# Designing an antibody Fv against a barstar domain protein

The target is a barstar (barnase inhibitor) domain-containing protein from Eubacteriales.

Target sequence: MKLLLLDMNEMESEEAVHNYLMEKLAFPDYYGKNLDALSDMLTDGAAGNVCVELVRCTALDAPVKKFEAKLETVLEDAAQTVEERDGKFYAVFAGFEPLEPSSMWG

Starting Fv, numbered sequentially along each chain: VH: QVQLVESGGGVVQPGGSLRLSCAASGFKFEVLNMHWVRQVPGKGLEWVAIIGAVVGNKYYADSVQGRFTISRDNSKKTLFLRMNSLRAEDTAVYYCAKNPNGRETMDYWGQGTLVTVSS VL: DIQMTQSPSTLSASVGDRVTITCRASQGIDDYLAWYQQKPGKAPKLLIYKASNLQSGVPSRFSGSGSGTEFTLTITSLQPEDFATYYCQQYYDGYTFGQGTKVEIK

Computed backbone of the complex, before any changes:
């Protein structure tokens, strides 16, 4: 399973998010870089077996906040759709400030 | 069938320490965010901490920051809460809870374990 | 921190009544709001997510509405099993519960 952190605090634009996802999930060159195209890629299995953790942008007035909300809906809907088909896409969300440095030693 | 079972609660003196455990089964533990939430008997709910699935980033309520540590062992499907410097106001039932795939709400909760901080 | 204020704190109602509980956020939280039901001696149960979406298995007499700072939970025909304490929770930035609304039989 591919584990991907999508930290919206590091994203300057909607296009930056699409470019990041395209690179990390190895989307094909014809990827349309829009939310409908993303939904298709996630639900058609182009991403493979993947878990995406989205960390929300903490700046409430950031340009990406409106896009962030739409992106969350796409990820949520894709996860639900794929789960109904016994598929393998997981989406998780963190609704808080930038995360503390990892100390995950269990 | 999803199960979350808390353990490790008990009576402890102020300034003491406890470690709570939450045993998980029936779901893919390693890819879901996990929370601790507490409730003083007869009172409201208070969120305590979250640990992320991917990088295991941690976030705490201000009331416990610096005293409590959330952690997880994905190989044992177990969530932990280490509580240090315990105070009387930490007396509560402690629940673990999970997020479902693709949502941030707490769709499954354990039965809770009681922590009592008393002389 | 985003504070959540519920009203009323206690509500007396009869079976068959329409019940409305209000939750107010100290700042805008878009629609990142959940409602939970808790019966004595039991863990909370999720009712509503994303302000208005009914959790699977929850009766259709429950509904949620609102966005921004003002939210409501409505029970259109109160049943004996609905006497419980209800909590709202924001998950826009951190995780904050309201203080609860106890619905009692009158």
């Amino acid at each position: 399973m591919k584990l991907l952190l999508l930290d919206m605090n590091e994203m300057e634009s909607e296009e930056a998010v699409h470019n990041y996802l395209m690179e990390k999930l190895a989307f094909p060159d014809y990827y349309g870089k829009n939310l409908d195209a993303l939904s298709d890629m996630l639900t058609d299995g182009a991403a493979g077996n993947v878990c995406v953790e989205l960390v929300r942008c903490t700046a409430l007035d950031a340009p990406v906040k409106k896009f962030e909300a739409k992106l969350e809906t796409v990820l949520e809907d894709a996860a639900q759709t794929v789960e109904e088909r016994d598929g393998k896409f997981y989406a998780v969300f963190a609704g808080f400030e930038p995360l503390e440095p990892s100390s995950m030693w269990g | 069938q999803v199960q979350l079972v808390e353990s490790g609660g008990g009576v402890v003196q102020p300034g003491g320490s406890l470690r709570l455990s939450c045993a998980a089964s029936g779901f893919k533990f390693e890819v879901l965010n996990m929370h601790w939430v507490r409730q003083v008997p007869g009172k409201g709910l208070e969120w305590v901490a979250i640990i992320g699935a991917v990088v295991g980033n941690k976030y705490y309520a201000d009331s416990v920051q610096g005293r409590f540590t959330i952690s997880r062992d994905n190989s044992k499907k177990t969530l932990f809460l280490r509580m240090n410097s315990l105070r009387a106001e930490d007396t509560a039932v402690y629940y673990c809870a999970k997020n479902p795939n693709g949502r941030e709400t707490m769709d499954y909760w354990g039965q809770g374990t009681l922590v009592t901080v008393s002389s | 921190d985003i504070q959540m204020t519920q009203s009323p704190s206690t509500l007396s109602a009869s079976v068959g009544d329409r019940v409305t509980i209000t939750c107010r956020a100290s700042q805008g939280i878009d629609d990142y709001l959940a409602w939970y039901q808790q019966k004595p001696g039991k863990a909370p149960k999720l009712l509503i997510y994303k302000a208005s979406n009914l959790q699977s298995g929850v009766p259709s007499r429950f509904s949620g509405s609102g966005s921004g700072t003002e939210f409501t939970l409505t029970i259109t025909s109160l049943q004996p099993e609905d006497f419980a304490t209800y909590y709202c929770q924001q998950y826009y930035d951190g995780y904050t519960f309201g203080q609860g609304t106890k619905v009692e039989i009158k």

Nothing here is measured: every structure and outcome is a computed prediction.

## The heavy-chain loops and the target's strands

What does heavy-chain V55M do?

Predicted binding is about the same, so the starting design remains the baseline. Methionine rests against target Leu5 as valine does, although a hydrogen bond from this position's backbone to target Ser102 is lost. Either hydrophobic side chain seems adequate at this spot in CDR-H2.

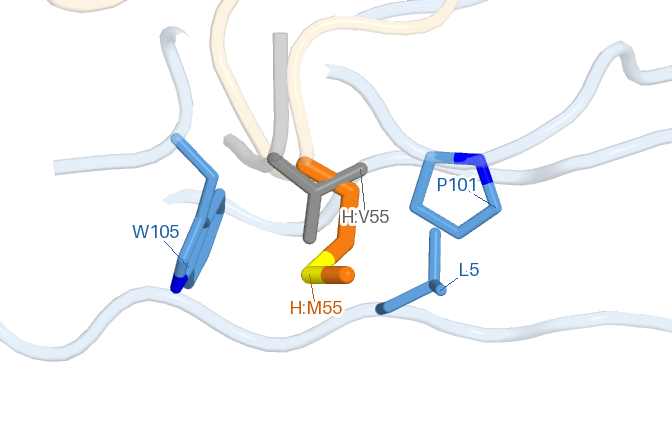
Heavy-chain V55M, with the old side chain in gray, the new one in orange, and target Leu5, Pro101 and Trp105 in blue. In every panel, a dashed line is a polar contact in that particular model; the description keeps to bonds found in a majority of the models.

How does the design fare with heavy-chain V31K and Y59E?

It is predicted to bind far more weakly, and both mutations are dropped. In the baseline, heavy-chain Val31 nestles among target Met1, Cys51 and Tyr90, while heavy-chain Tyr59 meets target Phe96. Charges may suit these largely nonpolar patches poorly, but the variant cannot be placed reliably, so its contacts are unknown.

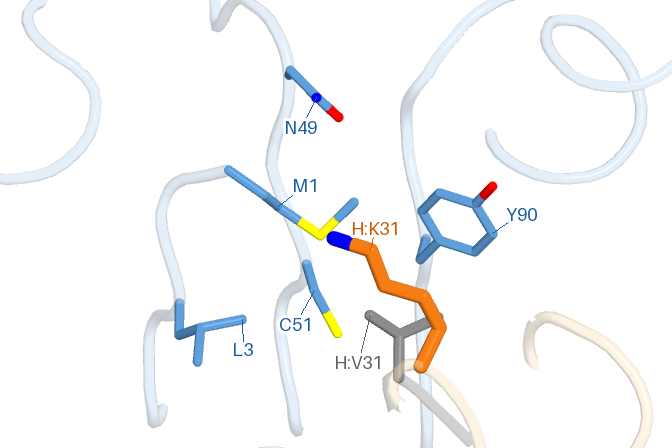
Heavy-chain V31K, laid onto the earlier design's pose, near target Met1, Cys51 and Tyr90.

What follows from pairing heavy-chain N33T with light-chain Y49D?

The pair is predicted to bind worse, and the baseline stands. Heavy-chain Asn33 hydrogen-bonds to the backbone of target Phe93, whereas the shorter threonine only grazes that residue and target Val92. Light-chain framework position 49 has no consistent target contact either way, so the lost bond is the likelier cause.

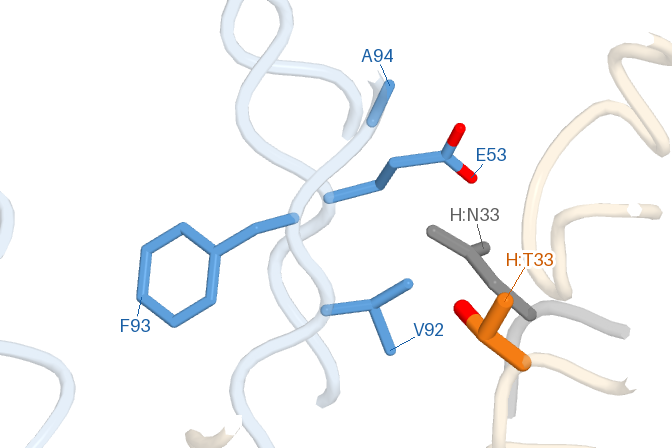
Heavy-chain N33T beside target Val92 and Phe93.

What happens when CDR-H2 takes heavy-chain A53P?

This design is predicted to bind far more tightly and becomes the baseline. Alanine's backbone hydrogen bond to target Glu53 gives way to contact between the proline ring and target Val92. The pose shifts, bringing heavy-chain Leu32 against target Tyr90 and letting heavy-chain Asn57 hydrogen-bond to target Glu53. Proline may both stiffen the loop and fit the strand surface more closely.

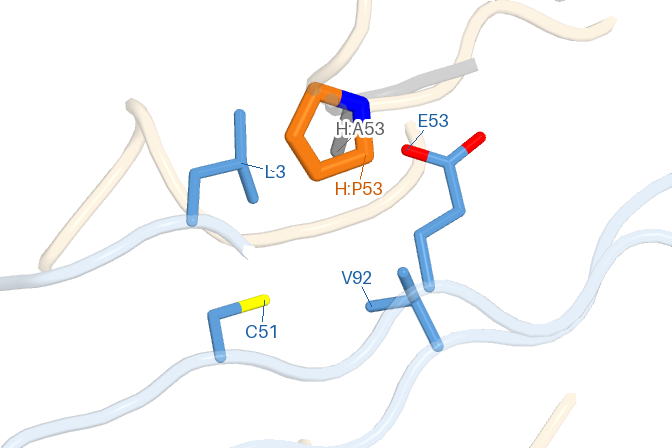
Heavy-chain A53P among target Leu3, Cys51, Glu53 and Val92.

How do heavy-chain K28S and light-chain Y95G compare with this baseline?

Together they weaken predicted binding and are discarded. Heavy-chain Ser28 gives up lysine's contact with target Met1 but adds a hydrogen bond to target Tyr90, which loses its contact with heavy-chain Leu32. Glycine removes the light-chain Tyr95 ring that lies against target Phe96, a plausible cost that this round does not isolate.

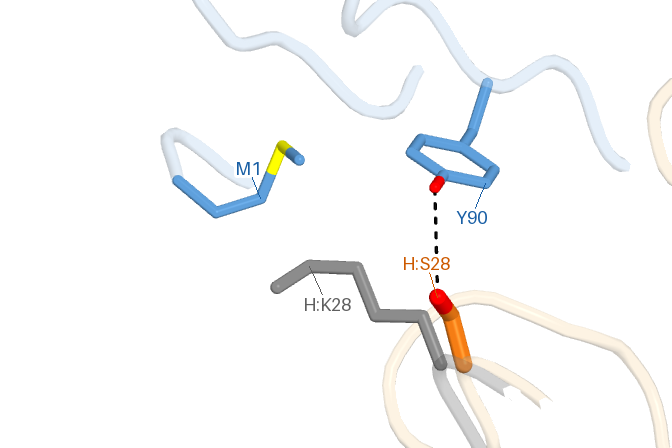
Heavy-chain K28S with target Met1 and Tyr90.

## CDR-L3, CDR-H2 and CDR-H3

What is the effect of heavy-chain N57D with light-chain D93S?

The variant is predicted to bind better, and both mutations enter the baseline. Light-chain Ser93 keeps aspartate's contact with target Leu99 and also meets target Glu97, hydrogen-bonding to its backbone. Light-chain Ile2 reaches target Leu99 too. Heavy-chain Asp57 trades a hydrogen bond to target Glu53 for a meeting of like charges, so the light-chain mutation probably supplies the gain.

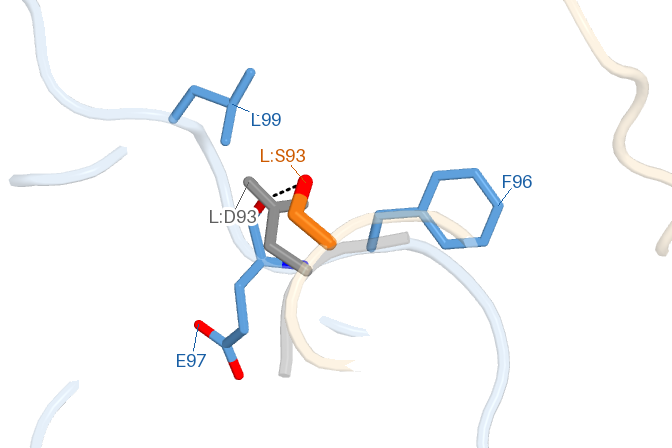
Light-chain D93S alongside target Phe96, Glu97 and Leu99.

Where do heavy-chain P53N and light-chain S93L take the design?

It is predicted to bind far worse, so proline and serine stay. Heavy-chain Pro53 by now sits against target Leu3, Glu53 and Val92, a surface that asparagine only skims. Light-chain Leu93 has no hydroxyl to offer, and the hydrogen bond to target Glu97 goes, as does contact with target Leu99. Either loosened patch could account for the decline.

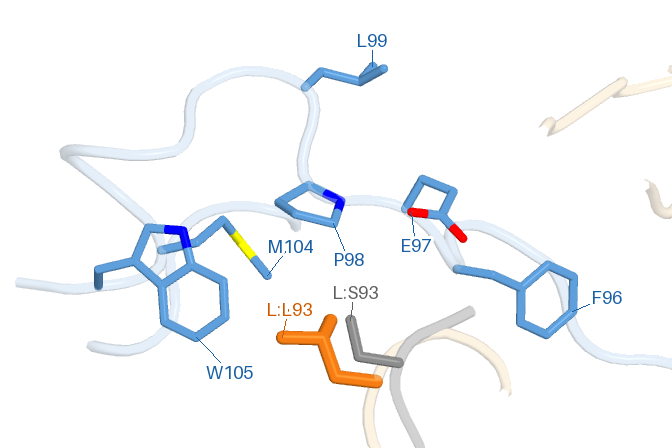
Light-chain S93L near target Phe96, Glu97, Pro98 and Leu99.

What if heavy-chain N101L is combined with light-chain G94F?

Much weaker binding is predicted, and neither is kept. In CDR-H3, heavy-chain Asn101 hydrogen-bonds to target Glu83 and the backbone of target Phe89 and Ala91, which a leucine side chain cannot do. Phenylalanine adds considerable bulk where light-chain Gly94 just brushes target Phe96. The variant has no dependable pose, so both explanations remain conjecture.

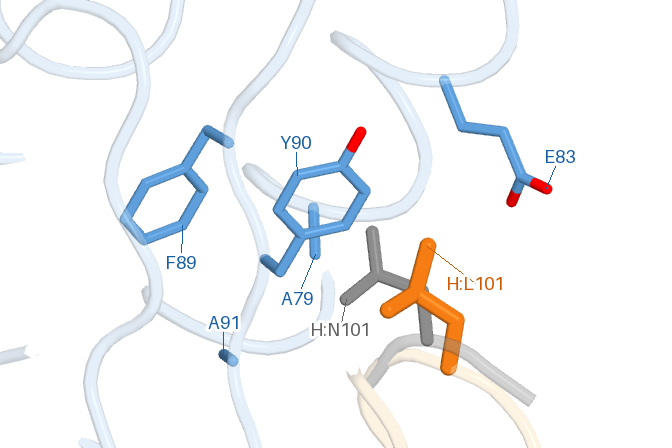
Heavy-chain N101L with target Glu83, Phe89, Tyr90 and Ala91.

What comes of heavy-chain D57V and light-chain G94T?

The result is predicted to bind more tightly and becomes the baseline. Heavy-chain Val57 removes the negative charge beside target Glu53 and touches both that residue and target Val55. Light-chain Thr94 makes firmer contact with target Phe96 than glycine does. These gains apparently outweigh the loss of heavy-chain Val54's contact with target Leu3 and heavy-chain Tyr59's hydrogen bond to target Gly95.

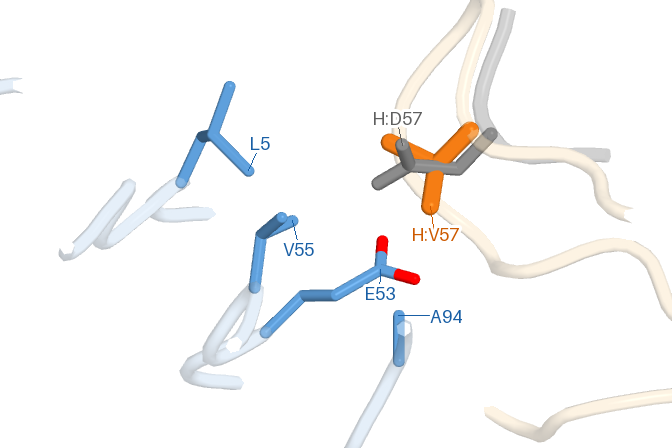
Heavy-chain D57V facing target Leu5, Glu53, Val55 and Ala94.

How does the interface respond to heavy-chain V57E and N101R?

This variant is predicted to bind far more weakly and is set aside. Heavy-chain Glu57 keeps valine's neighbors but returns a negative charge to the vicinity of target Glu53. Heavy-chain Arg101 hydrogen-bonds to target Gly87 and Tyr90 in place of asparagine's partners, target Glu83, Phe89 and Ala91. Arginine may be too long for that network, and repulsion may add to the cost.

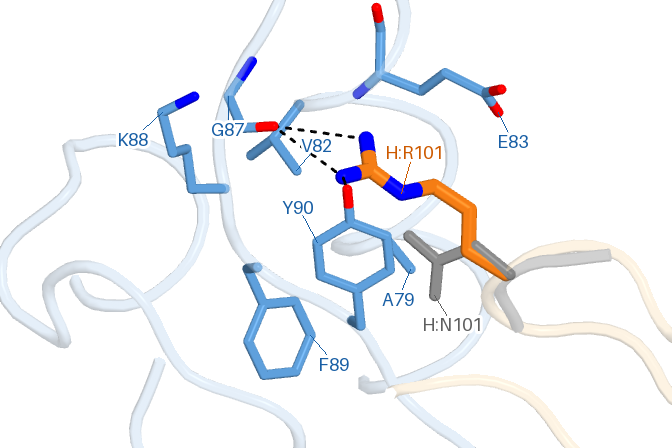
Heavy-chain N101R amid target Glu83, Gly87, Phe89 and Tyr90.

## Around target Glu53, Phe96 and Tyr90

What do heavy-chain G52K and V54I do together?

They make predicted binding far worse, and the baseline holds. Heavy-chain Ile54 preserves valine's backbone hydrogen bond to target Glu53, exchanging target Leu5 for Leu3 and Cys51. Heavy-chain Gly52 hardly contacts the target, but lysine there bonds to the backbone of target Phe93, while heavy-chain Asn33 loses its own bond to that backbone. Lysine may be displacing a well-placed neighbor.

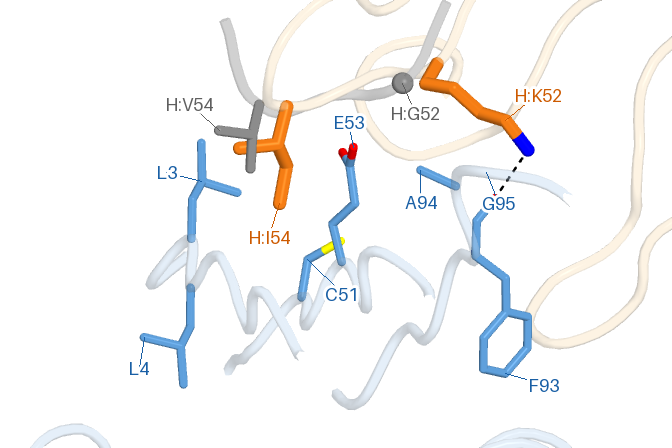
Heavy-chain V54I and G52K with target Leu3, Cys51, Glu53, Phe93 and Ala94.

What does light-chain T94G do by itself?

The reversion is predicted to bind worse, so threonine stays. Contact with target Phe96 fades, and light-chain Ser93 no longer lies snugly against target Glu97 and Leu99. This round isolates a benefit from light-chain Thr94, which may work both by direct contact and by positioning its neighbor.

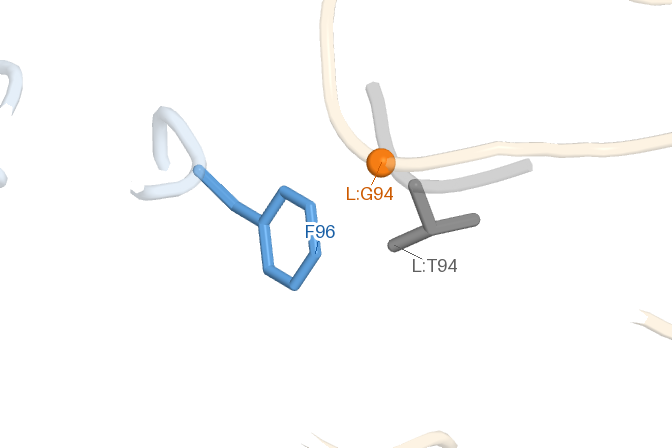
Light-chain T94G next to target Phe96.

How do heavy-chain K28D and V57T fare?

Predicted binding is essentially unchanged, and the baseline is retained. Heavy-chain Asp28 leaves target Met1 but forms a salt bridge with target Lys88 and a hydrogen bond with target Tyr90. Heavy-chain Thr57 swaps valine's nonpolar contacts for a hydrogen bond to target Glu53. Each trade may be even, or one may offset the other.

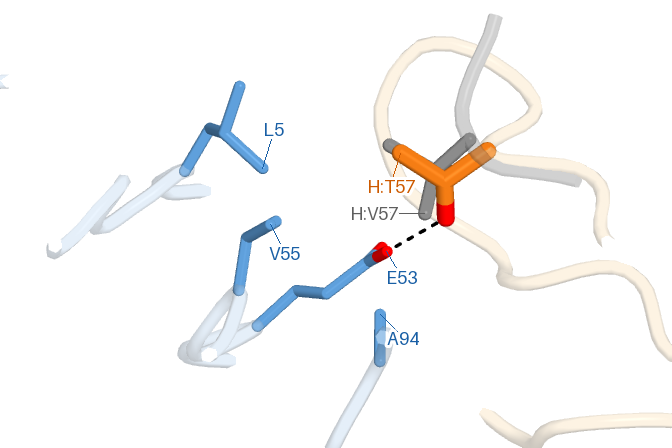
Heavy-chain V57T near target Glu53 and Val55.

What results from heavy-chain V54Q with light-chain S93Y?

The design is predicted to bind more weakly and is not carried forward. Heavy-chain Gln54 retains valine's backbone bond and its contact with target Leu5, adding hydrogen bonds to target Glu53 and the backbone of target Leu4. Light-chain Tyr93, however, loses serine's hold on target Glu97 and Leu99. As with leucine, a large side chain there seems the likelier problem.

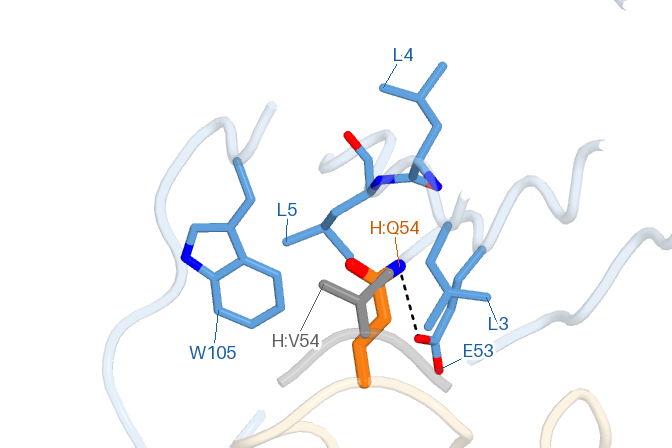
Heavy-chain V54Q beside target Leu3, Leu4, Leu5 and Glu53.

What does heavy-chain N101Y do alone?

It is predicted to bind far worse and is rejected. Tyrosine leans on target Glu83 but makes none of asparagine's hydrogen bonds, and the pose shifts. This single mutation supports the inference that losing the same network also hurts the leucine and arginine variants.

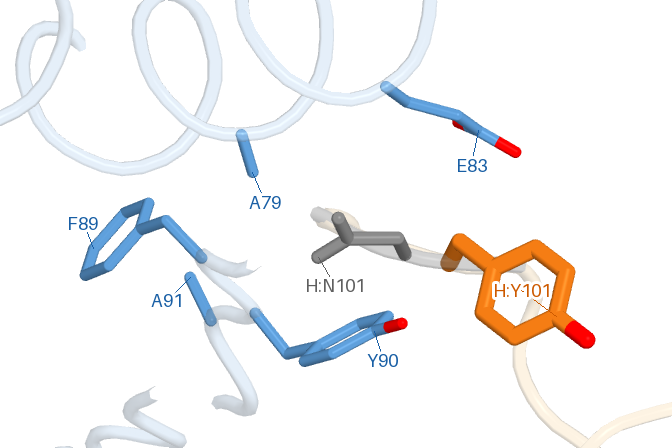
Heavy-chain N101Y with target Ala79, Glu83, Phe89, Tyr90 and Ala91.

## The whole interface

The best design comes from round nine and is predicted to bind far more tightly than the start. It carries heavy-chain A53P and N57V with light-chain D93S and G94T.

Final sequence: VH: QVQLVESGGGVVQPGGSLRLSCAASGFKFEVLNMHWVRQVPGKGLEWVAIIGPVVGVKYYADSVQGRFTISRDNSKKTLFLRMNSLRAEDTAVYYCAKNPNGRETMDYWGQGTLVTVSS VL: DIQMTQSPSTLSASVGDRVTITCRASQGIDDYLAWYQQKPGKAPKLLIYKASNLQSGVPSRFSGSGSGTEFTLTITSLQPEDFATYYCQQYYSTYTFGQGTKVEIK

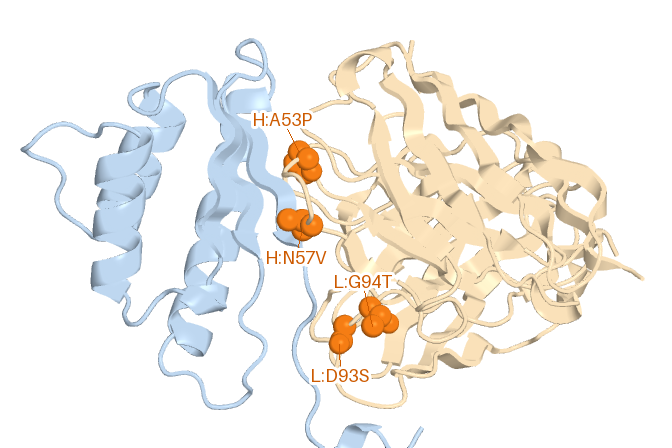
The final complex, with the target in pale blue, the binder in pale orange, and side chains that differ from the start as orange spheres.

Along the target's strands, the predictions favor proline at heavy-chain 53, against target Val92, and compact hydrogen-bonding side chains that reach the target's backbone. Heavy-chain Asn101 is the clearest example, with Asn33 of the same chain a likely second. Heavy-chain Val31 and Leu32 supply nonpolar contact around target Tyr90.

At the target loop from Phe96 to Leu99, the predictions favor small hydroxyl side chains: light-chain Thr94 and, on evidence from paired mutations, Ser93. Aromatic rings at light-chain 95 and heavy-chain 59 appear worth keeping against target Phe96.

Heavy-chain positions 28 and 55 seem more tolerant, and heavy-chain 57 appears best left uncharged beside target Glu53. The predictions disfavor leucine, arginine or tyrosine at heavy-chain 101, though only tyrosine is tested alone. With similar caution, they argue against bulk at light-chain 93 or 94 and lysine at heavy-chain 31 or 52.